The starting design was a 74-residue minibinder directed against a bacterial methylated-DNA--protein-cysteine methyltransferase, a DNA repair protein.

Target sequence: MTYIFSREVVMYHQYFETPKGFPKPYVHITADDKGVTSLYFVDEKTAPEVKNDITKQCVKELRGYFAGKRTEFSVPLNPEGTEFQQRVWLQLCKIPFGEVWSYKQLSLALGSANYCRAVGMANSRNPISLIVPCHRVIGHDGKLVGYTGGLNIKSWLLEHEKA

Starting design: SLLPEGNTEGDRERRRQIINMYARNIERNPGSADAAEYRADLERMLAAPDPEERRFAERLIREMEAEVERRRRQ

Predicted complex (target, then binder):
């Protein structure tokens, strides 16, 4: 049996029901007392919710985002990752709603165009989908390449943000 | 600056989220070169034009420094 959280670190989780027409019916949010630790698009609710103020804030902000009333998030984030992964995820958070960057643009913002492969790997390891906006990064030729949960979710999010 | 610019409420929300992430990363590796960079950006928020952003940054830095100290004593 897999626990979402350990006994020594209190972990919370909550689901958000996505709008009709979104490719997955639920968002699954996990958090500790410091911030959201993961956000994934999932097919089903698999465990009873254990909420805190952070998961509640996250659901409220997701509701605003999907309703078209919110373009930025303020919920605190606490993703687990290497120092380089954290740098990439921080840089992703600087891409505004409705904009897209290439992997080259992201790599240059991190200090060198030579980082593209490592940046792509870190982008794919993003544990907080949507809020850390890895869907806003596209391939060198403008193609949609890779996304946790599938390219149909990435396409939906990008189309939603064009409005 | 390393932080996004702009004066909309969304810009301020995005900055708050980013400096929260800075604080969590400083807590993990307080002596790293990255932490020094994040600390510099976080401290610039103490002079932000918006007083709510200044107050948020003050509280965040206080909480972050307490956590750094707590982990150092473990």
């Amino acid at each position: 049996m897999t626990y979402i959280f350990s006994r020594e670190v209190v972990m919370y989780h909550q689901y958000f029901e996505t709008p009709k027409g979104f490719p997955k019916p639920y968002v699954h949010i996990t958090a500790d007392d410091k911030g959201v630790t993961s956000l994934y698009f999932v097919d089903e609710k698999t465990a009873p919710e254990v909420k805190n103020d952070i998961t509640k804030q996250c659901v409220k902000e997701l509701r605003g985002y999907f309703a078209g009333k919110r373009t930025e998030f303020s919920v605190p984030l606490n993703p687990e990752g290497t120092e380089f992964q954290q740098r990439v995820w921080l840089q992703l958070c600087k891409i505004p709603f409705g904009e897209v960057w290439s992997y080259k643009q992201l790599s240059l913002a991190l200090g060198s165009a030579n980082y593209c492969r490592a940046v792509g790997m870190a982008n794919s390891r993003n544990p907080i989908s949507l809020i850390v906006p890895c869907h806003r990064v596209i391939g060198h030729d403008g193609k949609l390449v890779g996304y946790t949960g599938g390219l149909n979710i990435k396409s939906w999010l990008l189309e939603h943000e064009k409005a | 600056s390393l932080l996004p610019e702009g004066n909309t409420e969304g810009d301020r929300e995005r900055r708050r989220q980013i400096i929260n992430m800075y604080a969590r990363n400083i807590e993990r590796n307080p002596g790293s070169a990255d932490a020094a960079e994040y600390r510099a950006d976080l401290e610039r928020m103490l002079a932000a034009p918006d007083p709510e952003e200044r107050r948020f940054a003050e509280r965040l830095i206080r909480e972050m420094e307490a956590e750094v100290e707590r982990r150092r004593r473990q």

All structures were models, and whether a mutation strengthened, weakened or preserved binding was decided by computation, not by experiment.

The binder lay with its first helix across a target helix and the neighbouring loops. Along this first helix, Gln17, Ile18, Met21 and Tyr22 met a largely nonpolar patch that included target Phe73, Leu77, Leu90 and Cys93. At one end, binder Glu13 and Arg14 formed salt bridges with target Arg70 and Glu72. At the other, binder Asn25 hydrogen-bonded to target Gln86, and binder Arg28 to target Asn78 and the Pro79 backbone. The second helix contributed Asp34 and Tyr38, while binder Glu27 and Glu67 paired with target Lys34.

Each step applied one or more mutations to the baseline, the best design up to that point. Mutations always refer to binder residues.

## Step 1: Met21Pro

The Met21Pro variant was predicted to associate with the target far less readily than the baseline. Met21, in the first helix, had rested against target Leu77, Pro79 and Leu90, and the variant could not be placed reliably. Proline lacks both the reach of methionine and the amide hydrogen needed within a helix, so it probably removed nonpolar contact and distorted the main binding helix.

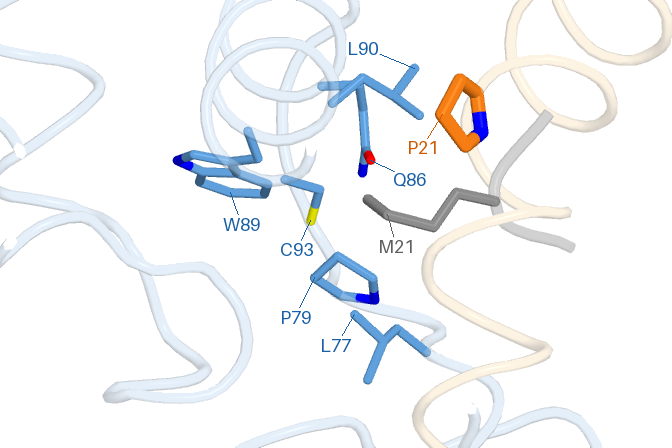
Met21Pro laid onto the baseline pose near target Leu77, Pro79 and Leu90, with the old side chain gray, the new one orange and target residues blue. These views use one predicted model apiece and draw its polar contacts as dashes; the text counts only contacts that most of the models share.

## Step 2: Arg14His/Arg24Glu

With Arg14His/Arg24Glu, the binder was expected to bind much worse. Arg14 had formed a salt bridge with target Glu72 and touched Pro96, while Arg24 had lain against target Lys34 and Asn78. No dependable pose emerged. Histidine is shorter than arginine and mostly neutral, making loss of the salt bridge a plausible cause. Glutamate at position 24 might have complemented target Lys34, but its own effect could not be separated.

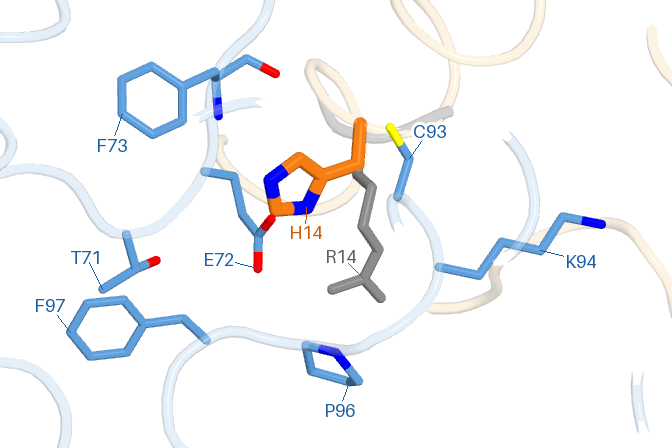
Arg14His laid onto the baseline pose near target Glu72, Lys94 and Pro96.

## Step 3: Asp34Gly

The modelled complex with the Asp34Gly variant was far less tight than the baseline. Asp34, in the second helix, had touched target Arg87 while sitting near the like-charged Glu83; glycine kept no consistent contact. Elsewhere, binder Arg28 gained a salt bridge with target Glu80, and binder Arg70 came close to target Lys34, another positive charge. Removing the acid beside Arg87, or loosening the helix with glycine, may have outweighed any relief of repulsion.

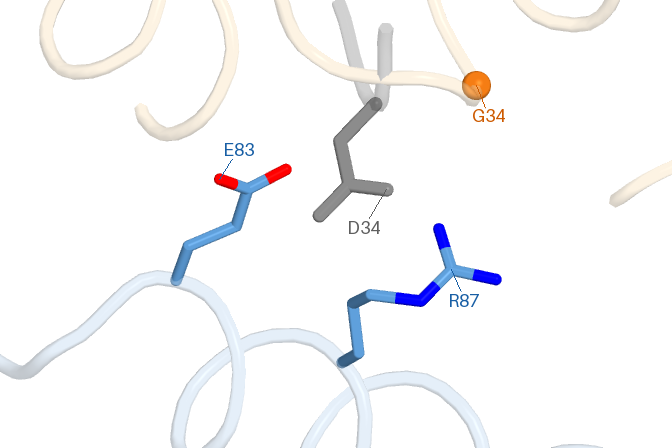
Asp34Gly with target Glu83 and Arg87.

## Step 4: Arg14Leu/Glu27Ser

Predicted affinity for Arg14Leu/Glu27Ser was severely compromised. Both original residues had formed salt bridges from the first helix, Arg14 with target Glu72 and Glu27 with target Lys34, and the variant found no well-defined position. Leucine could in principle contact target Pro96, but neither replacement carries a charge. The loss could have come from either end of the helix, or from both.

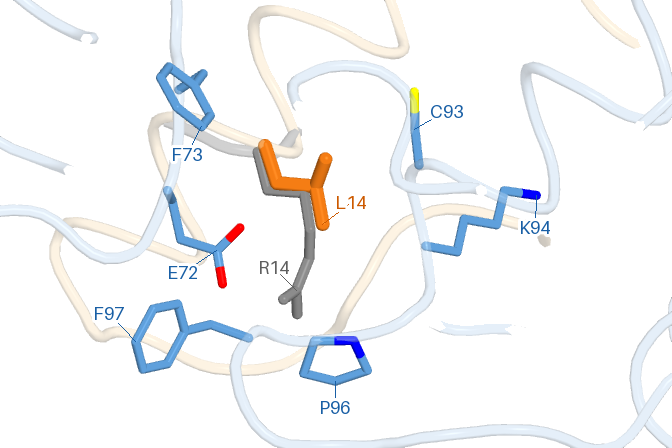
Arg14Leu laid onto the baseline pose near target Glu72, Phe73 and Pro96.

## Step 5: Ile18Asp/Met21Ile

The Ile18Asp/Met21Ile variant was computed to engage the target much less readily. Ile18 had contacted target Cys93 and Lys94, next to the contacts of Met21 with target Leu77, Pro79 and Leu90. The variant's binding mode was uncertain. Aspartate is costly to shield from water on a nonpolar surface, and branched isoleucine cannot extend as methionine does, so either could have disrupted the patch.

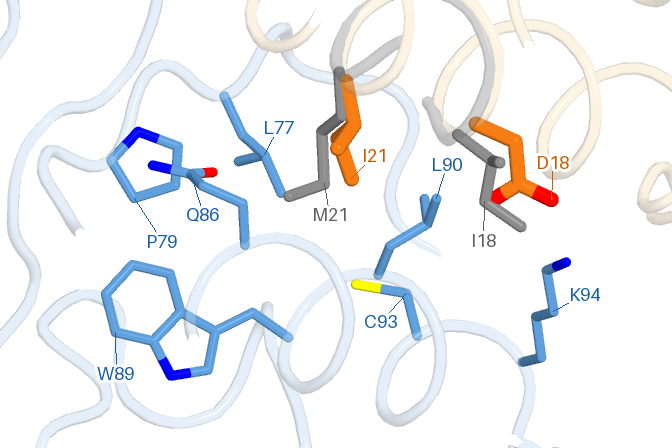
Ile18Asp/Met21Ile with target Leu77, Leu90, Cys93 and Lys94.

## Step 6: Arg28Lys

With Arg28Lys, the binder was predicted to bind about equally well, and the baseline was kept. Lysine reproduced the hydrogen bonds from this first-helix position to target Asn78 and the Pro79 backbone. Binder Asn29 gained contact with target Glu83, while binder Leu2 lost its backbone hydrogen bond to target Lys94. Either long, positively charged donor appeared to suit this loop.

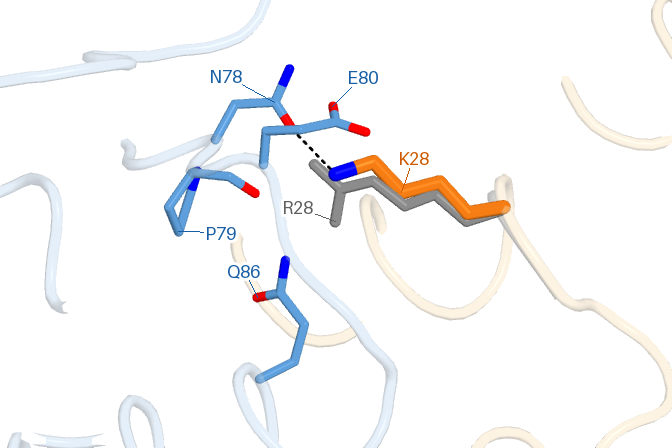
Arg28Lys with target Asn78, Pro79 and Glu80.

## Step 7: Arg14Gly/Tyr22Phe

The Arg14Gly/Tyr22Phe complex was predicted to be far weaker than the baseline, and its arrangement could not be established. Glycine removed the side chain that had reached target Glu72 and Pro96, and it also favors helices poorly. Phenylalanine retained the ring that Tyr22 had set against target Leu90, lacking only the hydroxyl. Arg14Gly was chemically the more drastic mutation, although the pair did not isolate it.

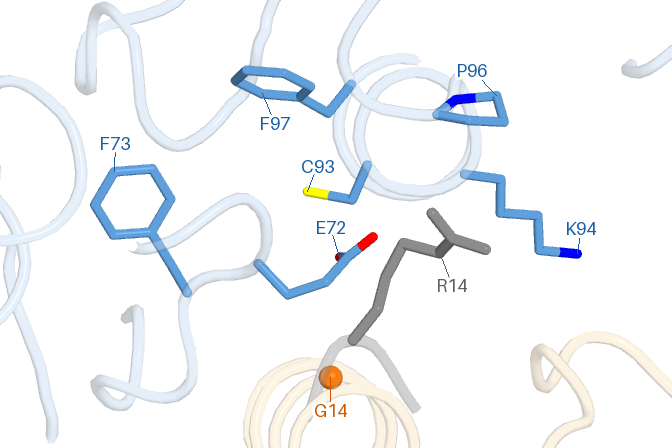
Arg14Gly with target Glu72, Cys93 and Pro96.

## Step 8: Gln17Ile

Predicted affinity for Gln17Ile was improved, and this variant became the baseline. Gln17, in the first helix, had touched target Phe73 and Leu77 and hydrogen-bonded to the Val75 backbone. Isoleucine gave up that bond, kept the Phe73 and Leu77 contacts, and also reached Ser74 and Cys93. Nearby, binder Ile18 gained contact with target Leu90, and binder Glu13 shifted from target Ser74 to Glu72. Filling this mostly nonpolar site with a hydrocarbon side chain was apparently worth more than the hydrogen bond.

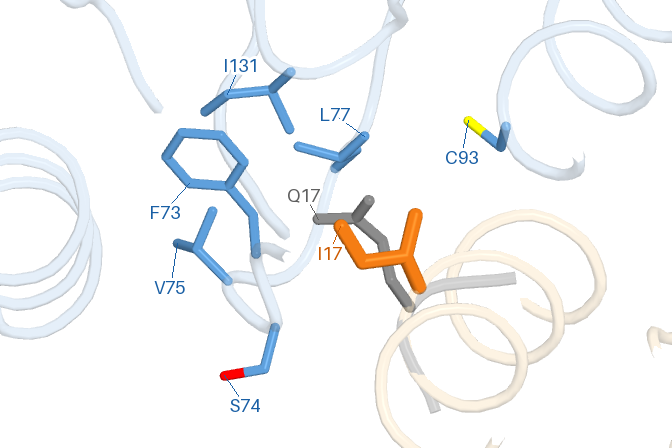
Gln17Ile with target Phe73, Ser74, Leu77 and Cys93.

## Step 9: Tyr38Trp

The Tyr38Trp variant was expected to associate about as readily as the baseline and was not carried forward. Tryptophan lay against target Leu90 from the second helix, as tyrosine had. Binder Glu13 regained contact with target Ser74, while binder Ile18 lost its contact with Leu90. The larger ring seemed to be accommodated, but it reached no new partner.

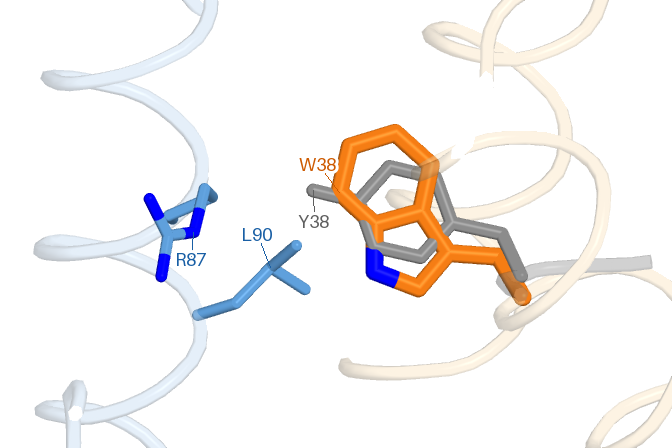
Tyr38Trp with target Arg87 and Leu90.

## Step 10: Arg14Tyr

With Arg14Tyr, modelled binding was far worse, and no trustworthy pose was obtained. In the baseline, Arg14 had lain along target Glu72, Lys94 and Pro96, forming a salt bridge with Glu72. Tyrosine offered bulk and a hydrogen-bond donor, but no charge. This single mutation isolated the importance of position 14. Together with the histidine, leucine and glycine variants, it suggested a need for a long, flexible, positive side chain.

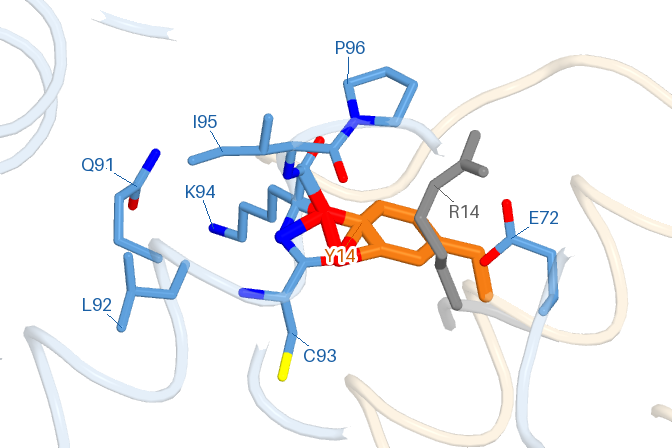
Arg14Tyr with target Glu72, Lys94 and Pro96.

## Step 11: Tyr22Gln

The computed complex with Tyr22Gln was much less tight than the baseline. Glutamine still touched target Leu90 from the first helix, but a polar amide probably covered that leucine less well than an aromatic ring. The edges also changed: binder Glu13 lost its salt bridge with target Arg70, Ser32 replaced Asn29 as the binder's hydrogen-bond partner for target Glu83, and binder Arg24 no longer sat close to the charge of target Lys34.

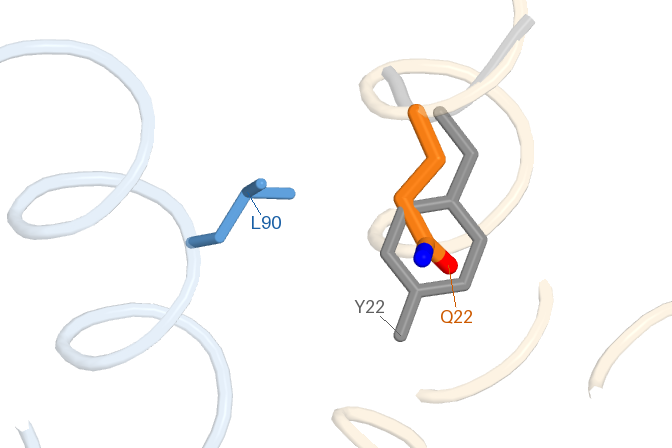
Tyr22Gln with target Leu90.

## Step 12: Arg28Lys/Leu60Val

Predicted affinity for Arg28Lys/Leu60Val was improved, and both mutations joined Gln17Ile in the baseline. Lys28 again preserved the hydrogen bonds to target Asn78 and the Pro79 backbone. Position 60, in the third helix, made no sustained target contact as either leucine or valine, so the contacts did not explain the gain. Arg28Lys alone had been neutral, which hinted at an indirect effect of Val60, but that comparison preceded Gln17Ile and did not settle the credit.

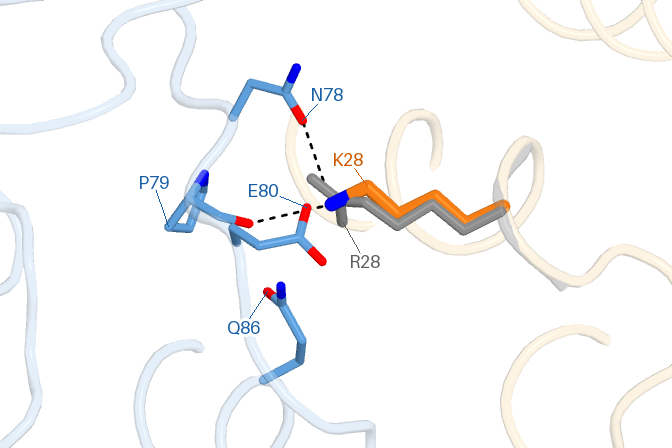
Arg28Lys with target Asn78, Pro79 and Gln86.

## Step 13: Glu13Pro/Ile18Lys

The Glu13Pro/Ile18Lys variant was predicted to associate far less readily and had no clear binding mode. Glu13 had paired with target Arg70 and touched Glu72, while Ile18 had covered target Leu90 and Cys93. Proline removed the acid and may have disturbed the first helix. Lysine put a charge on the nonpolar patch, near target Lys94. Both charged replacements at position 18 had thus accompanied large losses, though neither was tested alone.

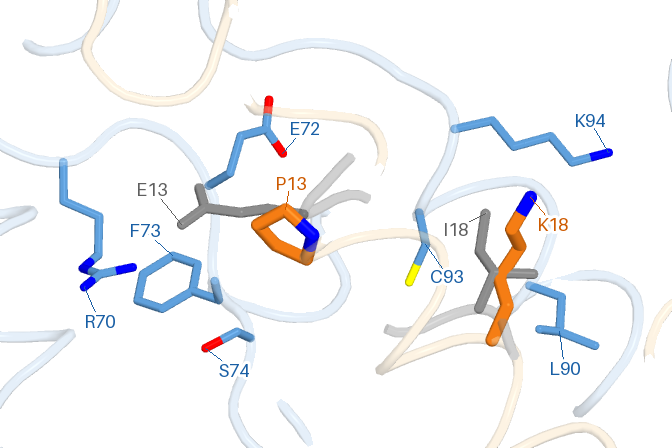
Glu13Pro/Ile18Lys with target Arg70, Glu72, Leu90 and Cys93.

## Step 14: Tyr38Leu

With Tyr38Leu, the binder was expected to bind much more poorly. Leucine did not maintain the contact that tyrosine had made with target Leu90. Binder Leu2 and Met21 also lost their contacts with target Gln91 and Trp89, respectively, although binder Tyr22 gained one with Gln86 and binder Arg24 drew away from the charge of target Lys34. Since tryptophan had been tolerated, position 38 probably needed the reach of an aromatic ring, beyond simple hydrophobicity.

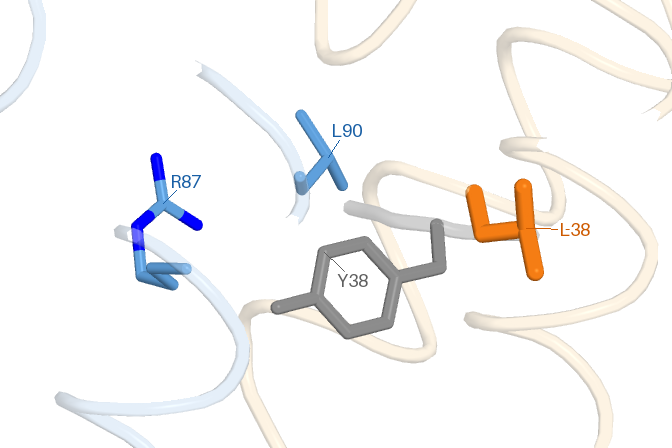
Tyr38Leu with target Arg87 and Leu90.

## Step 15: Arg24Gln/Asn29Ser

The modelled Arg24Gln/Asn29Ser complex was less tight than the baseline. Gln24 kept the contacts with target Lys34 and Asn78, removed the pairing of like charges and added a hydrogen bond to the Lys34 backbone. Ser29, in the loop after the first helix, bonded to target Glu83 as asparagine had. These apparently favorable contacts did not account for the decline, and neither mutation could be singled out.

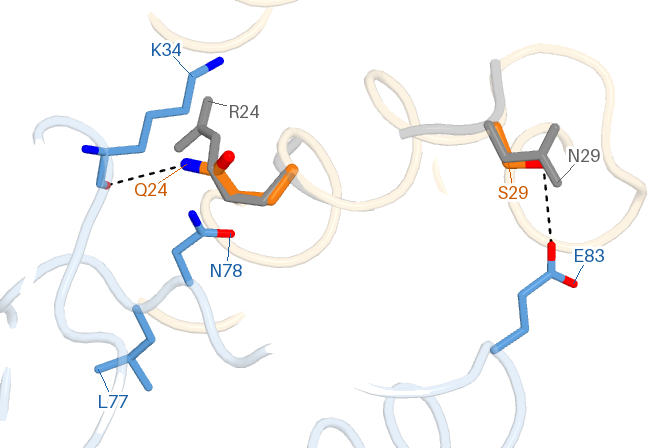
Arg24Gln/Asn29Ser with target Lys34, Asn78 and Glu83.

## Step 16: Arg24Glu/Glu27Asp

Predicted affinity for Arg24Glu/Glu27Asp was heavily compromised, and the variant could not be positioned with any certainty. Arg24 had lain against target Lys34 and Asn78, whereas Glu27 by then only grazed Lys34. An extra acid beside a lysine might seem attractive, but binder Glu67 already paired with it. Crowding of negative charges, or the weaker helix preference of aspartate, may have contributed. Every variant lacking Arg24 had fared worse, though always with a second mutation present.

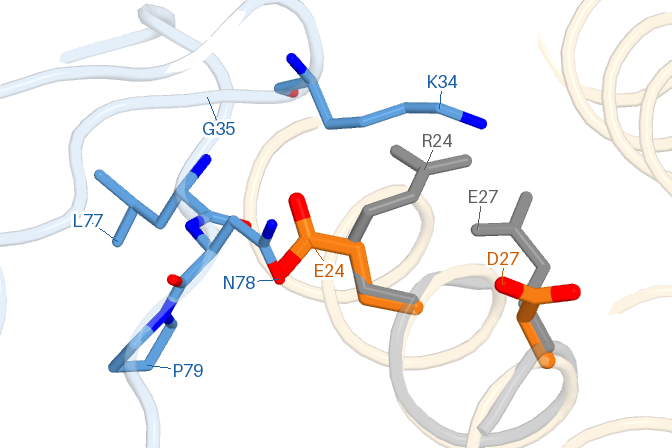
Arg24Glu/Glu27Asp laid onto the baseline pose near target Lys34, Leu77 and Asn78.

## Final design and target preferences

The best design was that of step 12, carrying Gln17Ile/Arg28Lys/Leu60Val. It was predicted to bind far better than the starting design, and its interface was modelled with confidence.

Final design: SLLPEGNTEGDRERRRIIINMYARNIEKNPGSADAAEYRADLERMLAAPDPEERRFAERVIREMEAEVERRRRQ

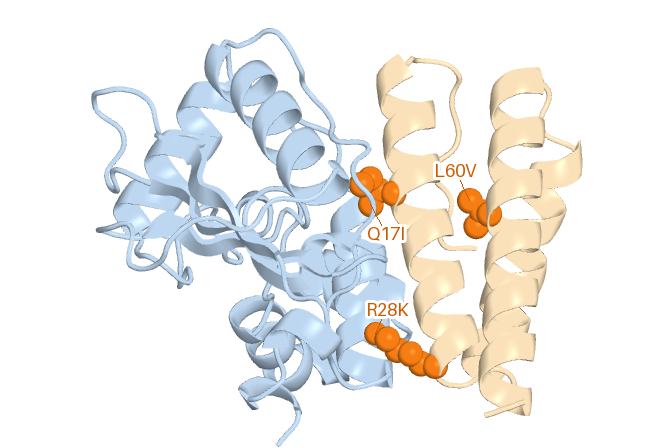
The final complex, with the target pale blue, the binder pale orange and the side chains that differ from the start shown as orange spheres.

The predictions favored a nonpolar centre on the binder's first helix, with Ile17, Ile18 and Met21 together covering target Phe73, Leu77, Trp89, Leu90 and Cys93. The clearest gain came from isoleucine in place of glutamine at position 17. Around target Leu90, they favored aromatic rings: tyrosine over glutamine at binder position 22, and tyrosine or tryptophan over leucine at 38.

At the edges, they favored binder Arg14 against target Glu72, aspartate over glycine at binder position 34 beside target Arg87, and lysine or arginine at 28 for target Asn78 and the Pro79 backbone. The final model also paired binder Glu13, Glu37 and Glu67 with target Arg70, Arg87 and Lys34, respectively, although these were not tested individually.

The predictions argued against proline or glycine in the binding helices, uncharged residues at position 14 and, less directly, charges at position 18. They also gave no support to replacing binder Arg24 simply because it sat near a positive charge on the target.